A nanobody against a Clostridium DUF6930 domain-containing protein

The target, from Clostridium sp. chh4-2, had this sequence: MTDDILRQKLKKMKKNKLEIALDLSYMHCGVTDDKYERPINPLLLLAVDVQADMIIDMHIMDIDENEVDAVLNFFIPFVMEHGRMKTVYARNPWIFAALSDICEFCGINLVGDELEGVDEILEDVMSMMR

The starting nanobody, numbered sequentially rather than by an antibody scheme, was: QVQLQESGGGLVQAGGSLRLSCAASGTIFNIYMMGWYRQAPGKQREWVAGINSRGSTLYADFVKGRFTISRDNAKNTVFLQMNSLKPEDTAVYYCNRQRATLSRPPDPWGKGTQVTVSS

Predicted starting complex, target first:
Amino acid sequence: MTDDILRQKLKKMKKNKLEIALDLSYMHCGVTDDKYERPINPLLLLAVDVQADMIIDMHIMDIDENEVDAVLNFFIPFVMEHGRMKTVYARNPWIFAALSDICEFCGINLVGDELEGVDEILEDVMSMMR
Amino acid sequence: QVQLQESGGGLVQAGGSLRLSCAASGTIFNIYMMGWYRQAPGKQREWVAGINSRGSTLYADFVKGRFTISRDNAKNTVFLQMNSLKPEDTAVYYCNRQRATLSRPPDPWGKGTQVTVSS
Repeated sequence: MTDDILRQKLKKMKKNKLEIALDLSYMHCGVTDDKYERPINPLLLLAVDVQADMIIDMHIMDIDENEVDAVLNFFIPFVMEHGRMKTVYARNPWIFAALSDICEFCGINLVGDELEGVDEILEDVMSMMR
Repeated sequence: QVQLQESGGGLVQAGGSLRLSCAASGTIFNIYMMGWYRQAPGKQREWVAGINSRGSTLYADFVKGRFTISRDNAKNTVFLQMNSLKPEDTAVYYCNRQRATLSRPPDPWGKGTQVTVSS
């Protein structure tokens, strides 16, 4: 019931032209191996405006935060404040688990992508943090 | 075009505090992560801290614990509270939107604000 109300509110938001790469990745090594779905190290949530080449969001997951919540805690407030993006590119299965139904309902394209450019961004971010 | 104006720098003794401000003009400030950067004479510009539109923060290892980044989205303003300042923090401080890669030109930098920490 609350989820139905939320979906209706999201669908009413204006569409914008943003194309966003959204990823959950390890902080330390930029792991590219798909068999490590839940790493020992904390995950970084990263959102990038791929057209502008600008970071929208970086968030280190808290110890008590699960992957679906981390994704929704970015996505829902973002759409409520800035509108429905055109496309979300993702590779992490938790993003599809969190967003597939909402994106279909709201007319947002959720597209699988290897996000090779994101691996370089993660390396640059970790270098900056040193 | 986004224009950035840094302020709040000055001369302070080691152990002191300063609060930097960054006023942004432009319509898209609230979407993007904002960062503070610094450049000391003869050194490369380096990232200090970042804050996303919802207030989540990240810090470079060398400043974590001493500096606090914050933002006021209604006023398009970013702040850097700098405590326990050390002489090695002496630099010109800049704010900007956080670009994703180094392969594209950054947004134009502001003039920055000078921070000088004396022994």

The site centered on a target strand running from Asp53 to Ile60, with Asp49 nearby and helices contributing Phe74, Phe78, His82, Ile121, Met128 and Met129. The binder's CDR1 and CDR3 made backbone hydrogen bonds to this strand, CDR2 met the target's Asp57 and His59, and framework Trp47 rested on its Met128 and Met129. All structures, and all judgments of whether binding rose, fell or held, were computed rather than measured.

The starting design served as the first lead. When A100V/L102Y was introduced, the predicted verdict was impaired binding. Val100 kept the backbone bond to the target's Asp53 but lost alanine's packing on Met54, while Tyr102 reached the target's Glu120. Binder Thr101 switched hydrogen-bond partners from the target's Asp53 to Asp124, suggesting that the bulkier pair shifted the loop.

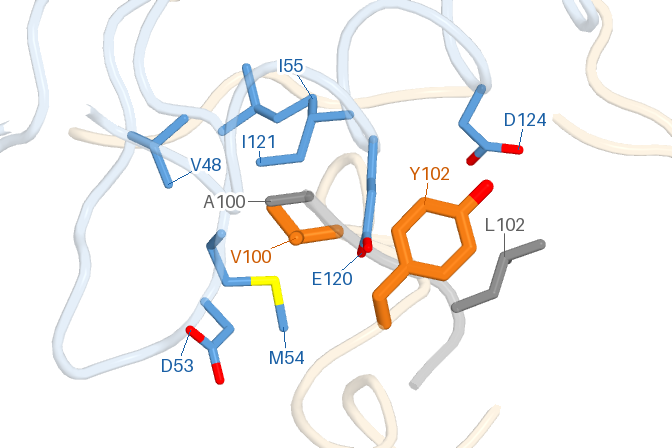
A100V/L102Y near target Asp53, Met54 and Glu120, with old side chains gray, new ones orange and target residues blue. Here and below, any dashes link polar atoms that lie close in one sampled model; only those that persist from model to model count as bonds in the text.

The predicted effect of R99S/T101R was stronger binding. Ser99 gave up arginine's packing on the target's Met54, but Arg101 replaced threonine's hydrogen bond to target Asp53 with salt bridges to Asp53 and Glu120. A positive charge plausibly suited this acidic patch, although neither mutation was tested alone. This variant became the current lead.

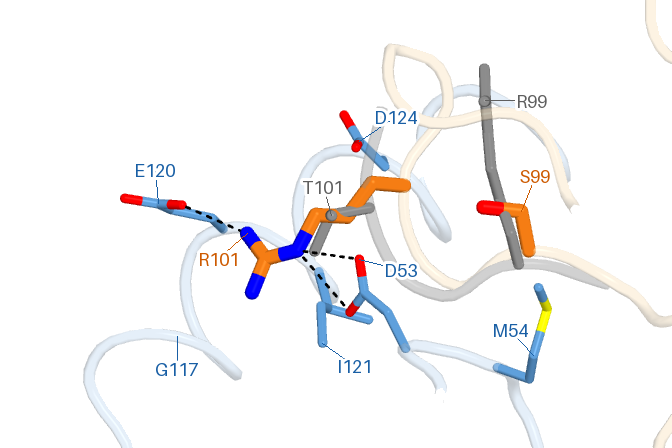
R99S/T101R near target Asp53, Met54 and Glu120.

Swapped into the current lead, Y32R/M33S severely impaired predicted binding. Binder Tyr32 had hydrogen-bonded to the target's Asp49 while lying against Met54 and Ile56, and binder Met33 had packed on its Ile55 and Met58. The variant could not be placed reliably, perhaps because so much nonpolar surface was removed.

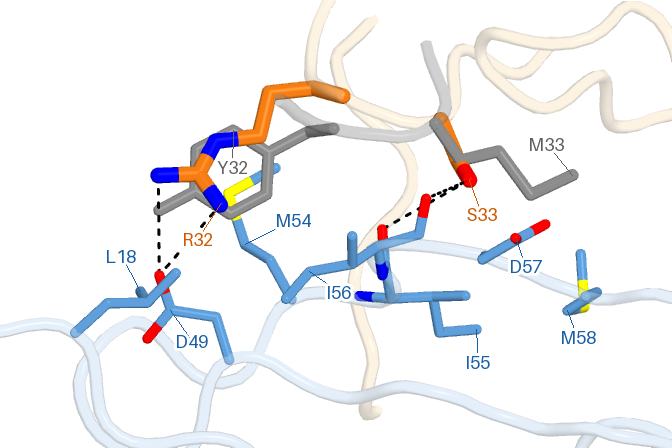
Y32R/M33S near target Asp49, Met54, Ile55 and Ile56.

The computed affinity of L58V/A100R trailed that of the current lead. Val58 still touched the target's Met58 and added Ile60. Arg100 formed a salt bridge with the target's Asp53, but binder Arg101 and Arg104 lost theirs, so the extra arginine may merely have competed for one carboxylate.

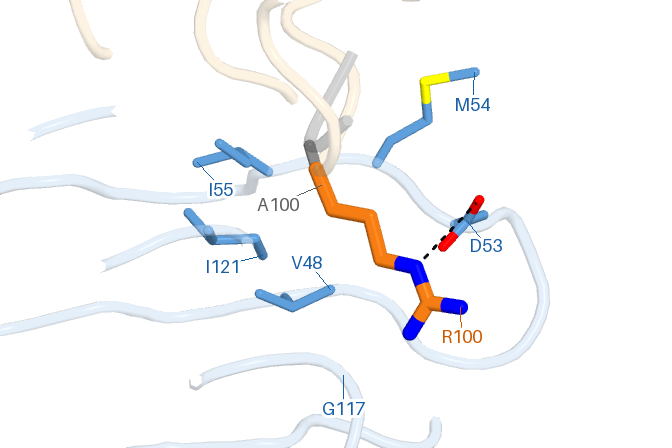
A100R near target Val48, Asp53 and Ile121.

The L58Q/L102I variant performed worse than the current lead in the prediction. Ile102 reproduced leucine's contacts with the target's Asp124, and Gln58 added a hydrogen bond to the backbone of target Met58. Binder Met33 lost its backbone bond to target Ile56, and a polar amide may have been a poor fit among methionines.

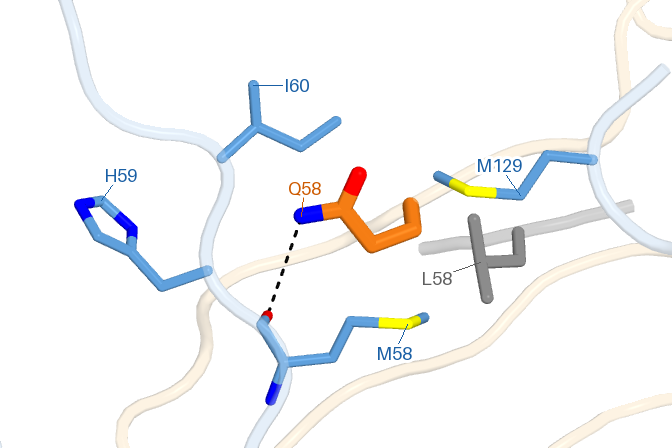
L58Q near target Met58, Ile60 and Met129.

With L58E/R101M applied, modelled binding went down. Glu58 hydrogen-bonded to the backbone of the target's Ile60 but brought a charge into nonpolar surroundings. Met101 lay against the target's Glu120, Ile121 and Asp124 without arginine's salt bridges. Either change could have been costly.

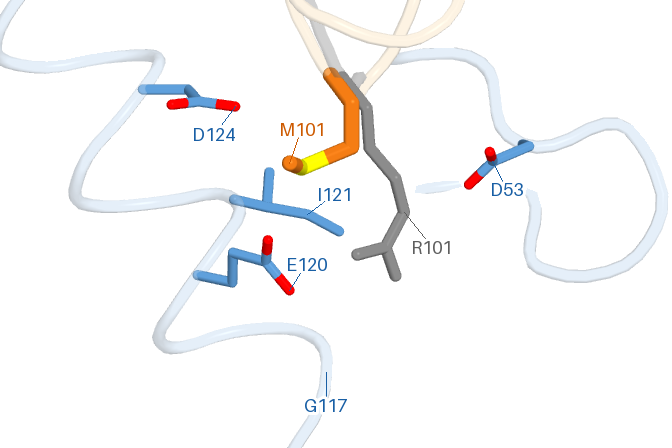
R101M near target Asp53, Glu120, Ile121 and Asp124.

For Y32D/R101A, the computed verdict was a large impairment. No dependable pose emerged. Aspartate would have put a negative charge beside the target's Asp49 in place of the aromatic ring, and alanine could not have maintained the salt bridges to its Asp53 and Glu120.

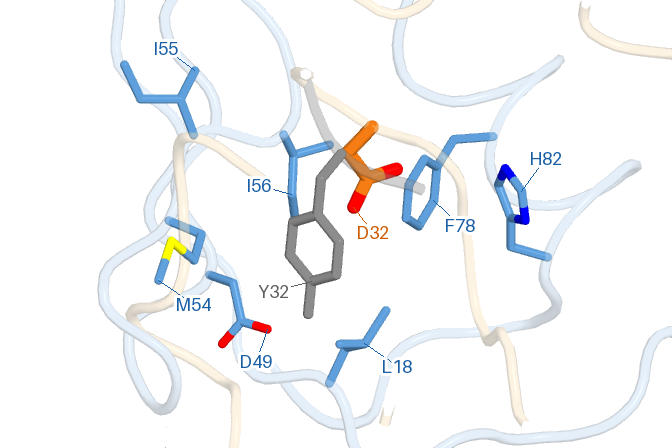
Y32D, laid onto the earlier design's pose, near target Asp49, Met54 and Ile56.

R101T/L102V was expected to make binding neither stronger nor weaker. Thr101 exchanged the salt bridges for a hydrogen bond to the target's Asp53, and Val102 still packed on its Asp124, though without leucine's backbone-mediated bond. Arginine at 101 therefore seemed dispensable, at least in this pairing. The lead was retained.

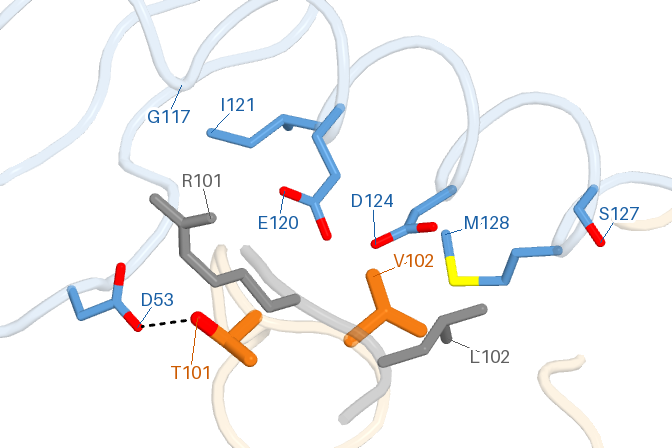
R101T/L102V near target Asp53, Glu120 and Asp124.

Placed in the current lead, N30D/Q98D weakened predicted binding. Binder position 30 only grazed the target's His82, before and after. Asp98 preserved the backbone bond to target Ile55 but lost glutamine's contact with Met128. Shorter reach, or added negative charge against an acidic target, may have been responsible.

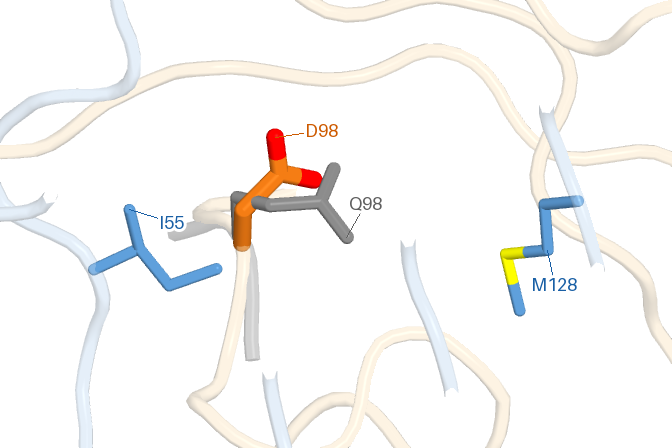
Q98D near target Ile55 and Met128.

The modelled affinity of Y32E/S99D fell far short of the current lead's, and its position on the target was uncertain. Tyrosine's hydrogen-bond partner had been the target's Asp49, and Ser99 had brushed its Asp53, so both new carboxylates risked repulsion.

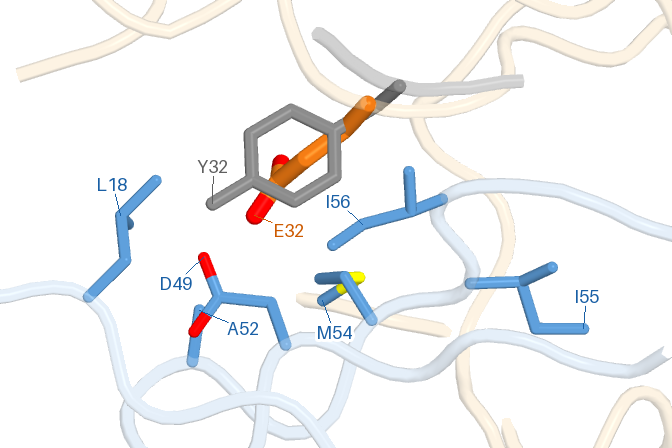
Y32E near target Asp49, Met54 and Ile56.

The N52S/Y59F variant was predicted to outperform the current lead. Ser52 kept asparagine's hydrogen bond to the target's Asp57 and also packed against it, while Phe59 only skimmed target Met129, where tyrosine had made no steady contact. Binder Ser53 gained a backbone bond to target Ile56, and binder Arg54 and Ser56 settled against the target's Asp57 and His59, respectively. The smaller serine may have let CDR2 sit closer, though its effect was not isolated. Both mutations were carried forward in the new lead.

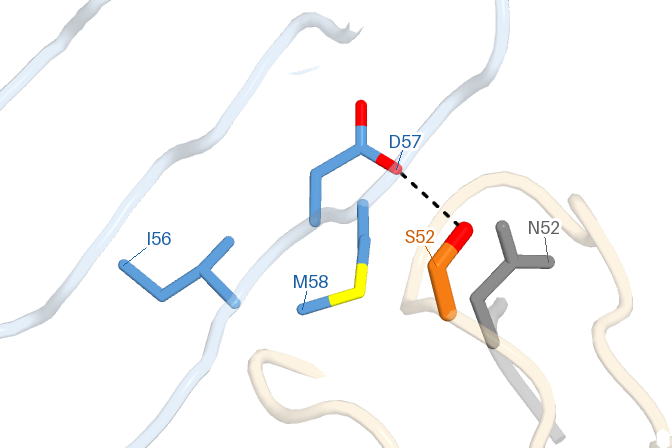
N52S near target Ile56, Asp57 and Met58.

When S52N/S53A was applied, computed binding dropped. Asn52 still hydrogen-bonded to the target's Asp57, but Ala53 lost serine's bonds to the backbone of target Ile56. Binder Arg54 and Ser56 also lost their packing on the strand, consistent with small polar residues helping to seat this loop.

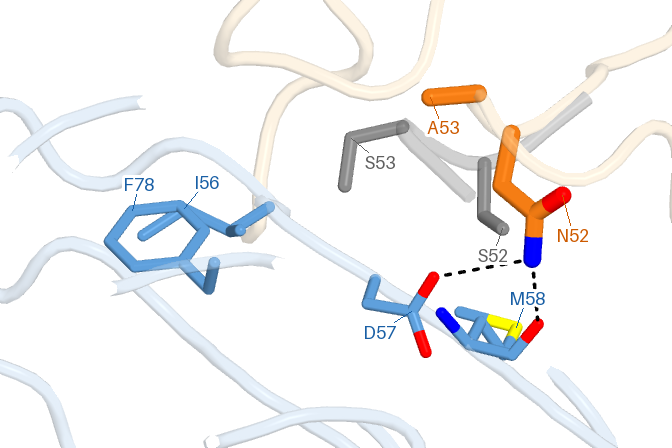
S52N/S53A near target Ile56, Asp57 and Met58.

Y32R/L102V drew a prediction of greatly impaired binding. Arg32 formed a salt bridge with the target's Asp49 and touched Met54, but lost tyrosine's contact with Ile56. Val102 kept the target's Asp124 and let go of Met128. Since Val102 had been tolerated in an earlier pairing, the missing ring was the likelier cause.

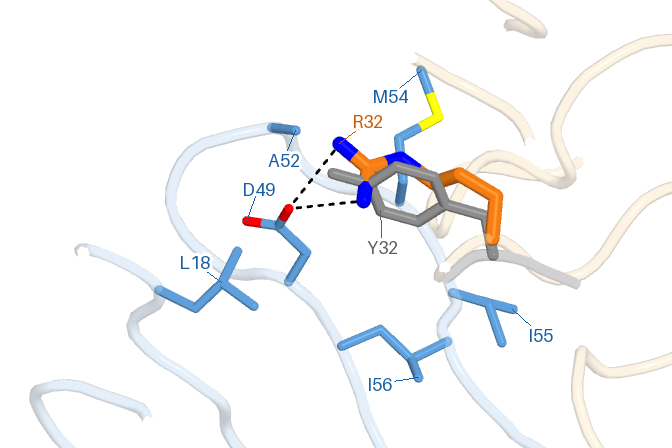
Y32R near target Asp49, Met54 and Ile56.

The modelled result of R54K/S99F was weaker binding. Lys54 preserved the salt bridge to the target's Asp57 but not arginine's packing on Asp57, His59 and Phe74, and binder Ser56 also lost hold of target His59. Phe99, like serine, made only glancing contacts. Arginine's broad, flat guanidinium group apparently offered more than charge.

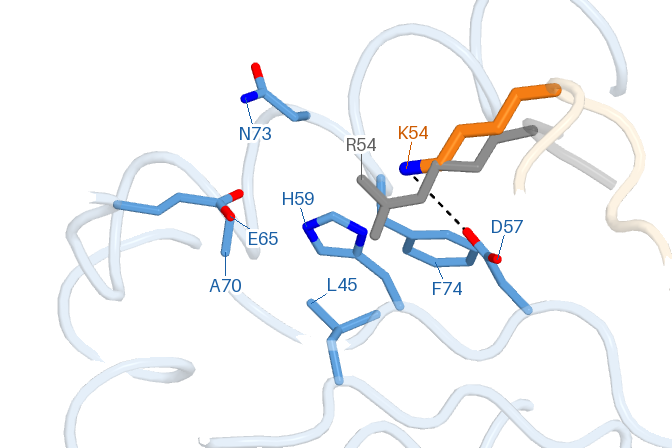
R54K near target Asp57, His59 and Phe74.

Introduced into the current lead, Y32R/P106L sharply reduced predicted binding. Arg32 retained only the target's Met54, with neither a bond to Asp49 nor packing on Ile56. Leu106 lost proline's contact with that same methionine, so both mutations thinned the packing in this region.

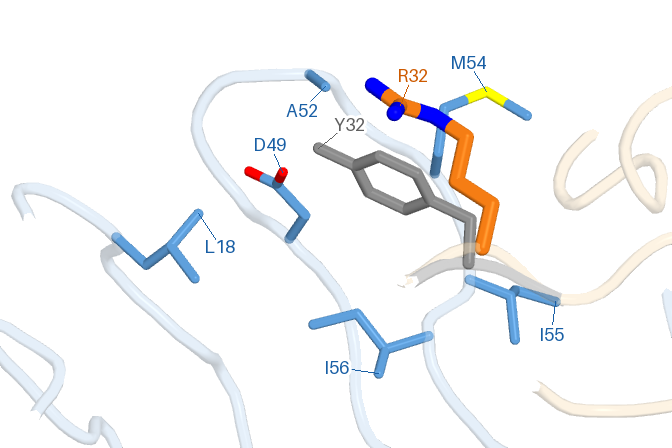
Y32R near target Asp49, Met54 and Ile56.

The expected affinity of S52N/R54H was below that of the current lead. Asn52 held on to the target's Asp57, but His54 lost arginine's salt bridge there and lay on target Pro77 and Phe78 instead. Binder Ser53 and Ser56 lost hydrogen bonds to the strand, again suggesting a less snug CDR2.

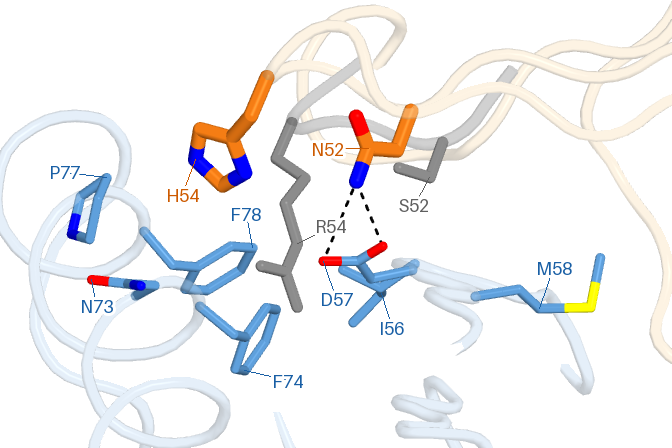
S52N/R54H near target Asp57, Pro77 and Phe78.

The S56G/L102E variant performed on par with the current lead in the calculation and was not adopted. Gly56 gave up serine's contacts with the target's His59. Glu102 lost leucine's packing on target Met128 and gained a backbone-mediated bond to Asp124, despite their like charges. The contacts did not explain this tolerance well.

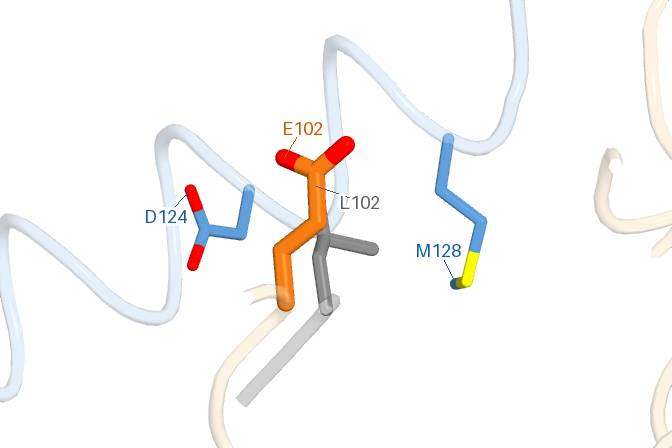
L102E near target Asp124 and Met128.

With Y32R/L58V in place, predicted binding went down steeply. Val58 matched leucine's contacts with the target's Met58, Ile60 and Met129. Arg32 paired with target Asp49 but again missed Ile56, suggesting that a salt bridge could not substitute for aromatic packing.

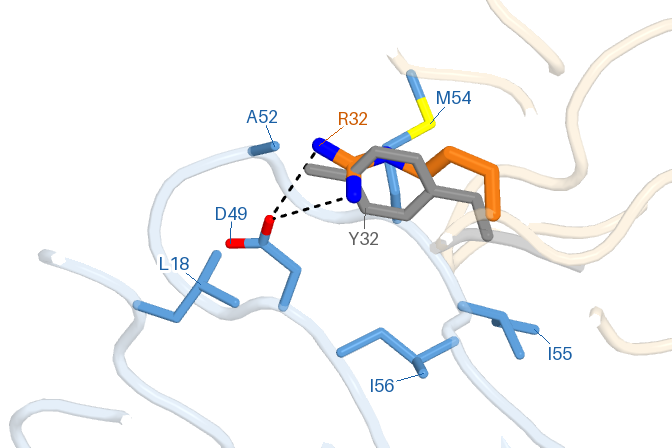
Y32R near target Asp49, Met54 and Ile56.

The best design overall carried N52S/Y59F/R99S/T101R and was predicted to bind far better than the start, with a confidently modelled interface.

Its sequence was: QVQLQESGGGLVQAGGSLRLSCAASGTIFNIYMMGWYRQAPGKQREWVAGISSRGSTLFADFVKGRFTISRDNAKNTVFLQMNSLKPEDTAVYYCNRQSARLSRPPDPWGKGTQVTVSS

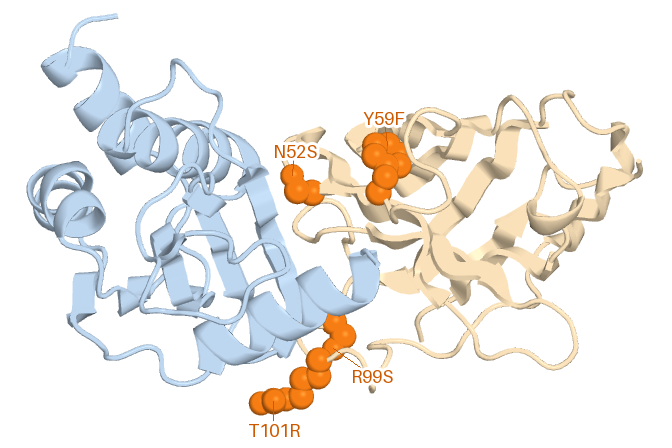
The whole final complex, with the target pale blue, the binder pale orange and side chains that differ from the start as orange spheres.

The predictions favored a binder that paired with the backbone of the target's Asp53 to Ile56 through positions 33, 53, 98 and 100, and covered the neighboring nonpolar side chains. Tyrosine at binder position 32 appeared most important, bonding to the target's Asp49 while covering Met54 and Ile56. Every variant with a charged residue there fared far worse, although each also carried a second mutation.

In CDR2, the predictions favored small serines at 52 and 53, arginine at 54 against the target's Asp57, His59 and Phe74, and leucine at 58 among its Met58, Ile60 and Met129. In CDR3, they favored alanine at 100 and an arginine or threonine at 101 able to bond to the target's Asp53, while position 102 was more permissive. The changes to avoid, by these predictions, were extra bulk at 100, polar replacements at 58, acidic residues facing the target's Asp49 or Asp53, and trading close packing for charge alone.